Shaping a nanobody against an acylphosphatase

The target is an acylphosphatase from Hyphomicrobiales, a small enzyme of a family that hydrolyses acyl phosphates. The site spans a helix and the neighbouring strands, where hydrophobic side chains lie among charged ones.

Target sequence: MSSKLATRLLIRGRVQSVGYRAWFAAEAERRRLTGWVRNRRDGSVEALILAPAETLHDLIEASRSGPPAARVTEVAFSEEDVQESEAGPGFDVRPTA

Starting nanobody: QVQLQESGGGLVQPGGSLRLSCAASGSISSNLSFGWYRQAPGKQRELVAAIRRDGSASYADSVKGRFTISRDNAKNTVYLQMNSLKPEDTAVYYCTALDFDYSGIYWGQGTQVTVSS

In silico complex, binder last:
């Protein structure tokens, strides 16, 4: 069993129904990251990513803007150990939680 | 609030070496990831290297094998050892930090590295 260091993002603002999840997934796939993104019922977008340190800063900065229709007010990020099985291969858009 | 102060830049001949340092101070958590970016005149800022608190490091392809990032957690300092320097390495080098406890993003003021004969 290998654990991996993951980054959790919580994105707040006008971030649902503006193409944010699709935009985030495209950015993650372009960088060859594994993980997932989903809407939260509180109106935020949540992501968990397995990224090398070289891509985190740029992705977090990009997440503060998002797609053109988004109006992001906060990007919170934290670090946690996850089991490799918690993030399948590739990048996934998950159901709203 | 975290302040980042870079040092170690300067003028060096091609093939030479420099060691950059970046000291973090202020309200520092123990959960920082550090990075080095550079920007040459008229070019976009690019990542050079980054290191997480567990010591895992990543590098841009253009510097792999020549540059080494390291950190001293007791001093909250990150280093960039730059060997085999080339004129295309000439840029302002910026230290950055991500604070995973407080969701902070911090930048230093930059230090000039000039590689010319």
């Amino acid at each position: 069993m290998s654990s991996k260091l993951a980054t959790r993002l919580l994105i707040r603002g006008r971030v649902q129904s503006v193409g944010y999840r699709a935009w985030f997934a495209a950015e993650a796939e372009r960088r060859r990251l594994t993980g997932w993104v989903r809407n939260r019922r509180d109106g935020s977008v949540e992501a968990l990513i397995l990224a090398p340190a070289e891509t985190l800063h740029d992705l977090i900065e990009a997440s503060r803007s998002g797609p053109p229709a988004a109006r992001v007010t906060e990007v919170a990020f934290s670090e946690e150990d996850v089991q490799e099985s918690e993030a399948g291969p590739g990048f996934d858009v998950r159901p709203t939680a | 609030q975290v302040q980042l102060q870079e040092s170690g830049g300067g003028l060096v001949q091609p093939g030479g070496s420099l060691r950059l340092s970046c000291a973090a101070s202020g309200s520092i958590s123990s959960n920082l990831s550090f990075g080095w970016y550079r920007q040459a005149p008229g070019k976009q800022r690019e990542l050079v290297a980054a290191i997480r608190r567990d010591g895992s490091a990543s590098y841009a392809d253009s510097v792999k094998g020549r540059f080494t990032i390291s950190r001293d957690n007791a001093k909250n300092t990150v280093y960039l050892q730059m060997n085999s320097l080339k004129p295309e390495d000439t840029a302002v080098y910026y230290c950055t930090a991500l604070d995973f406890d407080y969701s902070g993003i911090y930048w230093g003021q930059g230090t000039q590295v000039t590689v010319s004969s």

Residues are numbered sequentially along each chain, with no antibody scheme. Every structure and binding effect here comes from computation rather than measurement.

The target's helix presents Ala53, Glu54, Leu56, His57, Asp58, Ile60, Glu61 and Arg64, beside a strand running from Val75 to Glu79. The nanobody's CDR3 loop lies across both, CDR2 reaches the start of the helix and target Glu79, and framework residues lean on the helix. All mutations are in the nanobody, and each mutant is compared with its parent, the best design so far.

1. What happens if we change arginine 53 to serine and phenylalanine 100 to methionine? The mutant is predicted to bind about as well, so the parent stays. Ser53 in CDR2 gives up a salt bridge to target Glu79, while Met100 in CDR3 still covers target Phe77, Ser78 and Glu79 and adds Ala53. That bridge seems dispensable, and a flexible hydrophobic chain can apparently replace the ring.

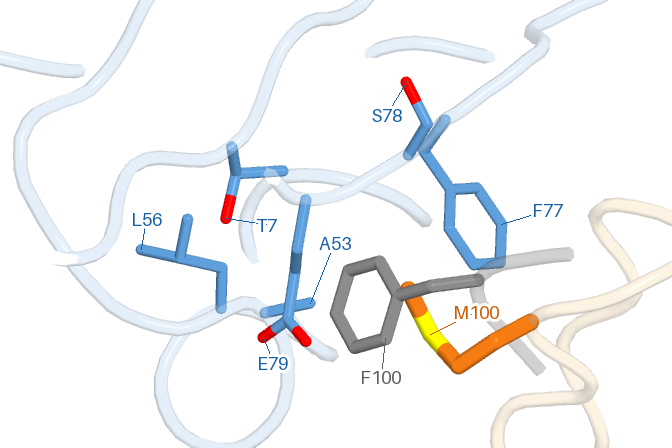
Phenylalanine 100 to methionine near target Ala53, Phe77 and Glu79, with the old side chain gray, the new one orange and target residues blue. These views use one predicted model apiece and draw its polar contacts as dashes; the text counts only contacts that most of the models share.

2. What about aspartate 101 to serine with tyrosine 102 to arginine? Predicted binding is essentially unchanged. Neither CDR3 position holds a lasting contact before or after, which probably explains why the shift toward positive charge matters so little.

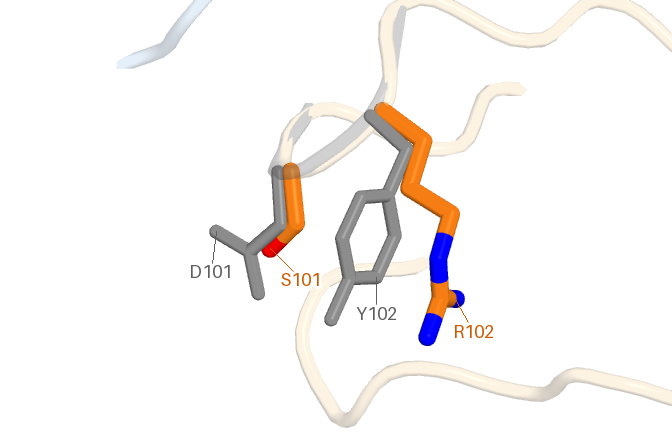
Aspartate 101 to serine and tyrosine 102 to arginine, with no target residue near enough to draw.

3. How do tyrosine 59 to histidine and phenylalanine 100 to glutamine fare? They underperform in silico. His59 in CDR2 loses a glancing contact with target Glu54. Gln100 hydrogen-bonds to target Glu79 but leaves Ser78, and the binder's Ser103 leaves target Ala76. A new hydrogen bond may be poor payment for lost hydrophobic surface.

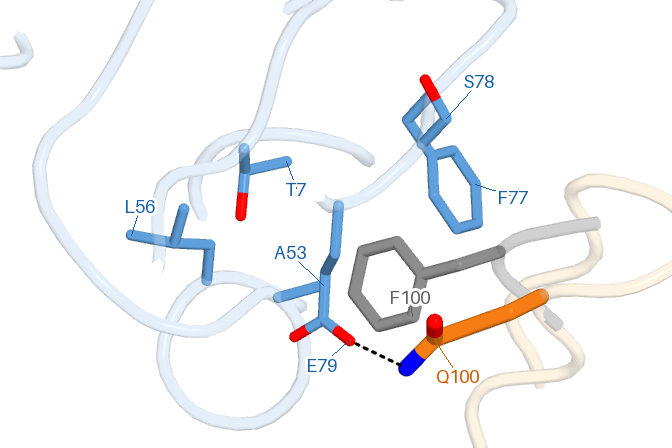
Phenylalanine 100 to glutamine beside target Phe77, Ser78 and Glu79.

4. And aspartate 54 to tryptophan with phenylalanine 100 to isoleucine? This pair is predicted to weaken binding. Trp54 in CDR2 finds no stable partner where aspartate brushed target Leu5, and Ile100 only grazes target Phe77 and Glu79. Isoleucine is hydrophobic but branches close to the backbone, and may lack the reach needed here.

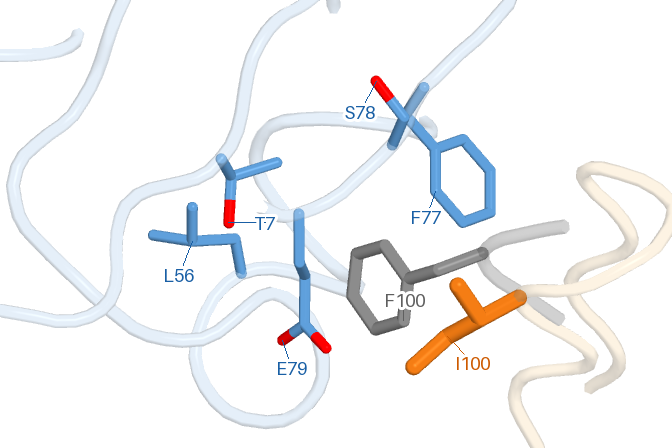
Phenylalanine 100 to isoleucine near target Leu56, Phe77 and Glu79.

5. What follows from tyrosine 102 to arginine and isoleucine 105 to methionine? By the model, the mutant is about as likely to bind. Arg102 stays off the target. Met105 in CDR3 keeps target His57 and trades Arg64 and Phe77 for Glu61, apparently an even exchange.

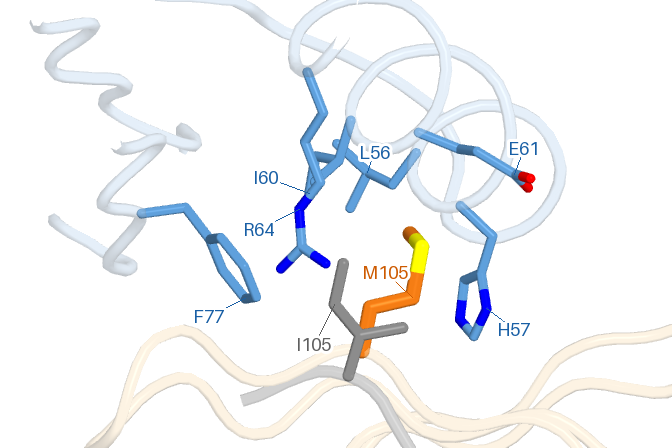
Isoleucine 105 to methionine among target His57, Glu61, Arg64 and Phe77.

6. What would you expect of arginine 52 to leucine with leucine 98 to isoleucine? The mutant is predicted to bind far worse and cannot be placed reliably on the target. Arg52 in CDR2 had a salt bridge to target Glu79 and hydrogen bonds to Thr7 and the Ala51 backbone, none possible for a leucine side chain. Leu98 in CDR3 nestled among target Leu56, His57, Ile60 and Phe77. Either change could be responsible.

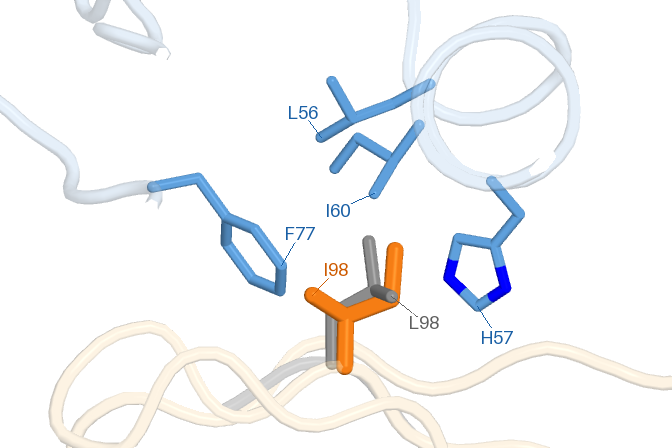
Leucine 98 to isoleucine with target Leu56, His57, Ile60 and Phe77.

7. Where do serine 103 to glycine and isoleucine 105 to leucine lead? They make binding less likely, by the model. Ser103 lay against the target strand, hydrogen-bonded to the Phe77 backbone, whereas glycine merely skims it. Leu105 exchanges target His57, Arg64 and Phe77 for Glu61. Together they appear to loosen this end of CDR3.

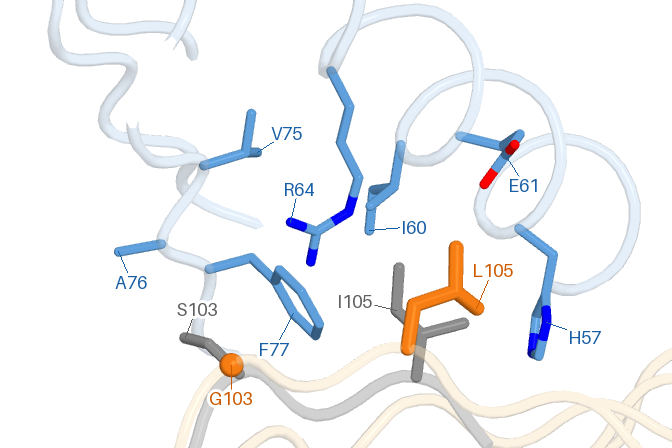
Serine 103 to glycine and isoleucine 105 to leucine near target Glu61, Arg64, Ala76 and Phe77.

8. Suppose we combine arginine 53 to serine with isoleucine 105 to methionine? The mutant roughly matches the parent in silico. The bridge from position 53 to target Glu79 goes again, and Met105 moves onto target Ile60 and Glu61. Both positions seem to allow some latitude.

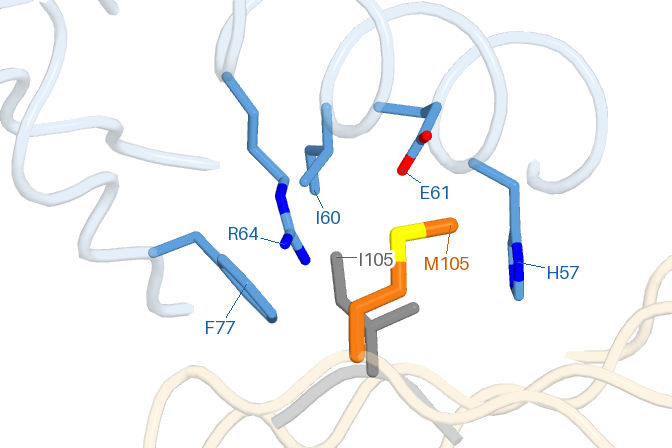
Isoleucine 105 to methionine beside target His57, Ile60 and Glu61.

9. What do serine 33 to tyrosine and phenylalanine 100 to leucine do? Predicted binding hardly moves, and the starting design remains the parent. Position 33 in CDR1, previously unengaged, now rests against target Glu54 and Glu79 and hydrogen-bonds to the latter. Leu100 retains only target Phe77, so a gain may be cancelling a loss.

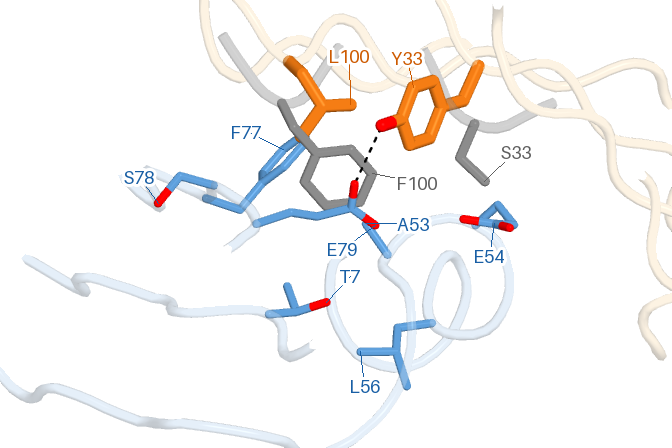
Serine 33 to tyrosine and phenylalanine 100 to leucine near target Glu54, Phe77 and Glu79.

10. How about serine 33 to phenylalanine with aspartate 54 to serine? This mutant is predicted to bind better and becomes the parent. Phe33 gains packing against target Glu54, which also bonds to the binder's Arg52 and Ser58, while Ser54 loses a faint touch on target Leu5. Added packing and less negative charge near an acidic surface could both help, but their effects cannot be separated.

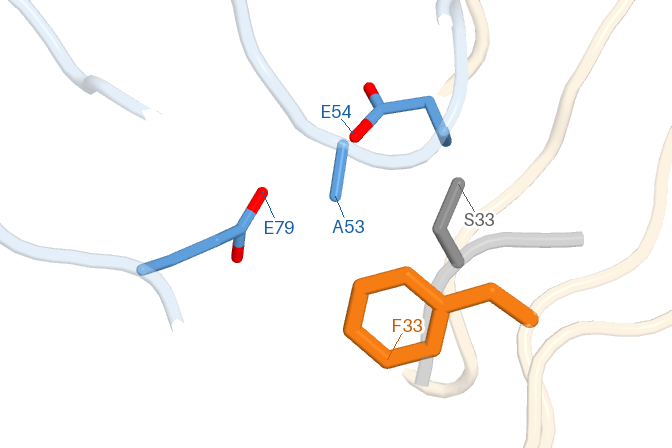
Serine 33 to phenylalanine with target Ala53, Glu54 and Glu79.

11. What comes of alanine 97 to histidine and phenylalanine 100 to valine? The mutant underperforms badly in silico. The nanobody shifts, His97 in CDR3 loses a light contact with target His57, and Val100 abandons the strand for target Arg30. As with isoleucine, a short branched chain may fail to reach, though the bulkier His97 could also disturb the loop.

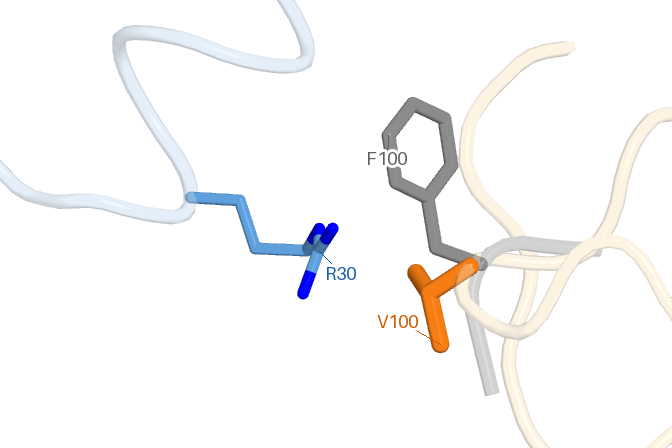
Phenylalanine 100 to valine near target Arg30, with the old binder laid onto the new pose.

12. And if we change phenylalanine 34 to tyrosine and leucine 98 to phenylalanine? Binding is far less likely, by the model, and no dependable arrangement emerges. Phe34 in CDR1 only brushed target His57, while Leu98 fitted among target Ala53, His57, Ile60 and Phe77. A ring may be too large for that space, although Tyr34 could contribute.

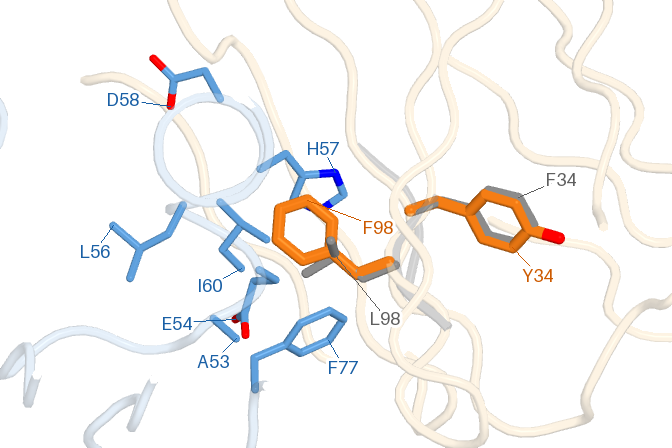
Phenylalanine 34 to tyrosine and leucine 98 to phenylalanine, laid onto the parent's pose near target His57, Ile60 and Phe77.

13. How does the pairing of phenylalanine 33 to lysine and leucine 98 to asparagine turn out? It is predicted to weaken binding greatly, leaving the complex uncertain. Lysine might in principle pair with target Glu54, where Phe33 rested, but asparagine brings a polar amide to the largely hydrophobic seat of Leu98. That mismatch is a plausible cause, though not an isolated one.

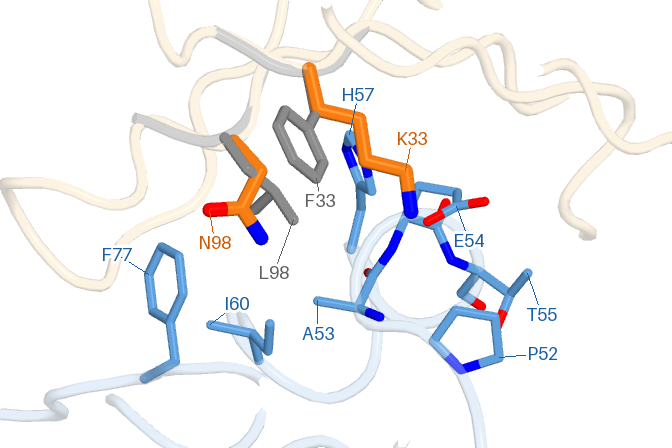
Phenylalanine 33 to lysine and leucine 98 to asparagine, laid onto the parent's pose near target Glu54, His57 and Phe77.

14. What of serine 58 to glycine with phenylalanine 100 to methionine? The mutant outperforms the parent in silico and replaces it. Gly58 in CDR2 loses the hydrogen bond to target Glu54, and Met100 keeps target Phe77 and Glu79 while leaving Ala53 and Ser78. The nanobody resettles, bringing its Phe33 against target Ala53 and Leu56 and its Asn31 into a hydrogen bond with target Glu79. The benefit may lie in that repositioning.

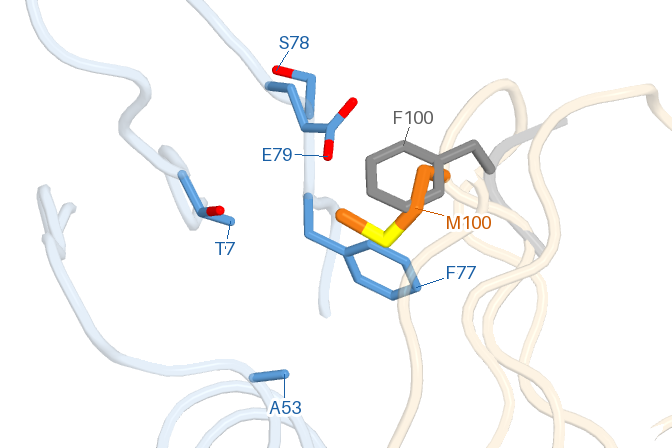
Phenylalanine 100 to methionine beside target Phe77, Ser78 and Glu79.

15. What happens with glycine 35 to histidine and glycine 104 to lysine? The mutant is predicted to bind much worse. His35 in CDR1 presses on target His57, which glycine scarcely met, and the binder's Phe33 and Leu47 lose their hold on that residue. Lys104 in CDR3 still only grazes target Phe77. The new histidine may crowd out more useful contacts.

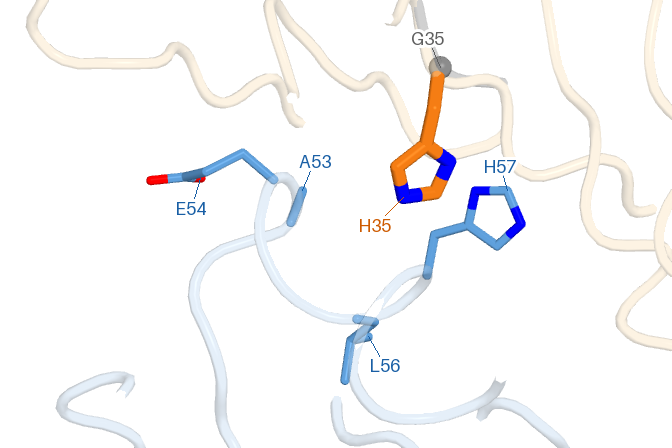
Glycine 35 to histidine near target Glu54 and His57, with the old binder laid onto the new pose.

16. Where do leucine 98 to proline and methionine 100 to valine leave us? With a mutant much less likely to bind, by the model, and no trustworthy docking. The old side chains together covered target His57, Ile60, Phe77 and Glu79. Both replacements are shorter, and proline also constrains the backbone, so CDR3 probably loses its fit.

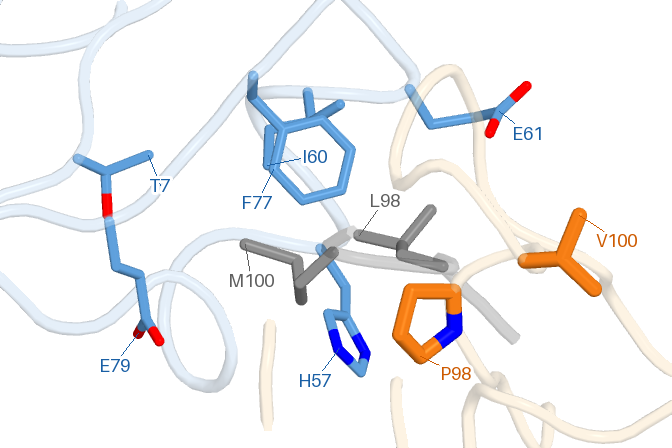
Leucine 98 to proline and methionine 100 to valine with target His57, Ile60, Phe77 and Glu79.

17. What if glycine 35 to histidine accompanies alanine 50 to valine? The pair is predicted to weaken binding sharply, and the nanobody's placement is unresolved. Ala50 in CDR2 sat against target Ala53 and His57, with Gly35 close by. There seems to be little room for added bulk facing the helix.

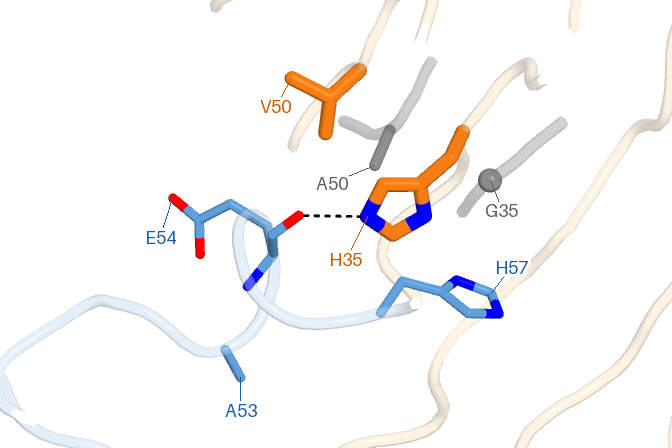
Glycine 35 to histidine and alanine 50 to valine near target Ala53, Glu54 and His57.

18. How do phenylalanine 33 to serine and isoleucine 105 to phenylalanine compare with the parent? They underperform in silico. Ser33 hydrogen-bonds to target His57 but gives up Ala53 and Leu56. Phe105 keeps target Arg64 and swaps Phe77 for Ile60 and Glu61. Lost hydrophobic packing at either position might account for the decline.

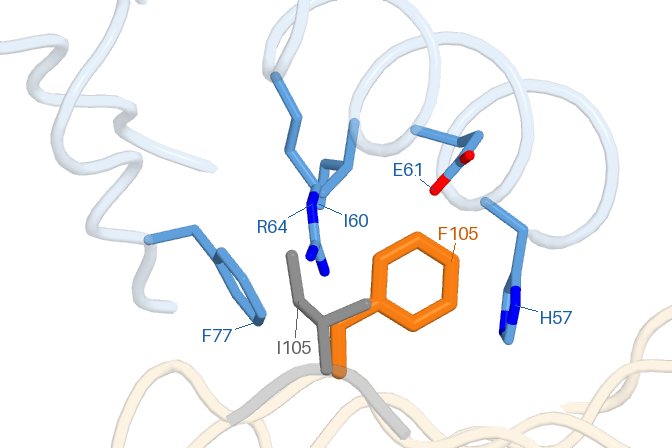
Isoleucine 105 to phenylalanine among target Ile60, Glu61, Arg64 and Phe77.

19. What about phenylalanine 33 to isoleucine with serine 56 to aspartate? The mutations are predicted to strengthen binding, and both are kept. Ile33 only brushes target Ala53, Leu56 and Glu79, losing phenylalanine's hold on His57, and Asp56 in CDR2 grazes target Ala53 as serine did. The binder's Tyr37 moves its hydrogen bond from target His57 to Asp58, and its Ala50 gains target Glu54. These contacts do not clearly explain the improvement.

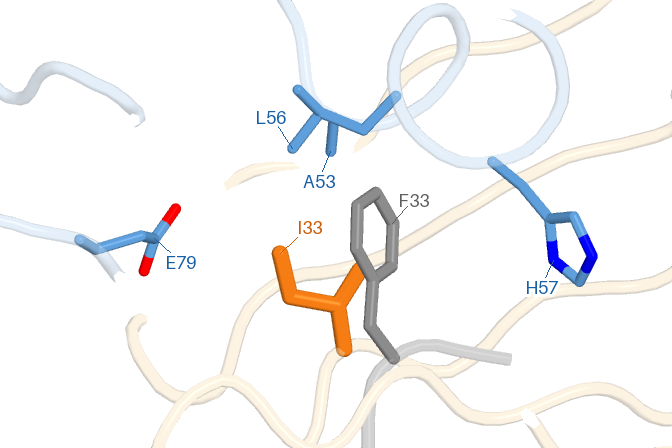
Phenylalanine 33 to isoleucine near target Ala53, Leu56, His57 and Glu79.

This last mutant is the best overall, with a confidently modelled interface, and is predicted to bind far better than the start. It carries serine 33 to isoleucine, aspartate 54 to serine, serine 56 to aspartate, serine 58 to glycine and phenylalanine 100 to methionine.

Final nanobody: QVQLQESGGGLVQPGGSLRLSCAASGSISSNLIFGWYRQAPGKQRELVAAIRRSGDAGYADSVKGRFTISRDNAKNTVYLQMNSLKPEDTAVYYCTALDMDYSGIYWGQGTQVTVSS

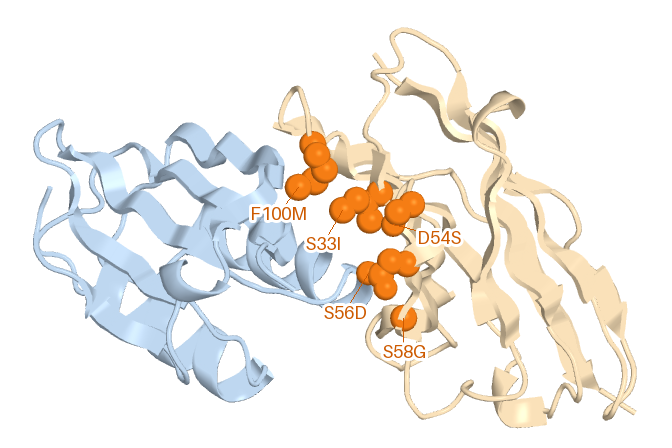
The final complex, with the target pale blue, the binder pale orange and side chains that differ from the start as orange spheres.

So what does this target want? The predictions favor a hydrophobic CDR3 spanning helix and strand: Leu98 against target Leu56, His57 and Phe77, and methionine or phenylalanine at 100 along target Phe77 to Glu79. They favor polar anchors around it, with the binder's Arg52 pairing with target Glu79, its Ser103 bonding to the target's Phe77 backbone and its Tyr37 to target Asp58. The binder's Thr96 and Trp107 rest on target His57, and isoleucine or methionine serves at 105. The improved designs also have a hydrophobic residue at 33 and keep small ones at 35, 50 and 58, while binder positions 53, 101 and 102 appear tolerant.

The predictions argue against replacing the binder's Leu98, Arg52 or Ser103, putting glutamine, isoleucine or valine at 100, or adding bulk at 35 and 50. Because the mutations come in pairs, each of these preferences remains an inference.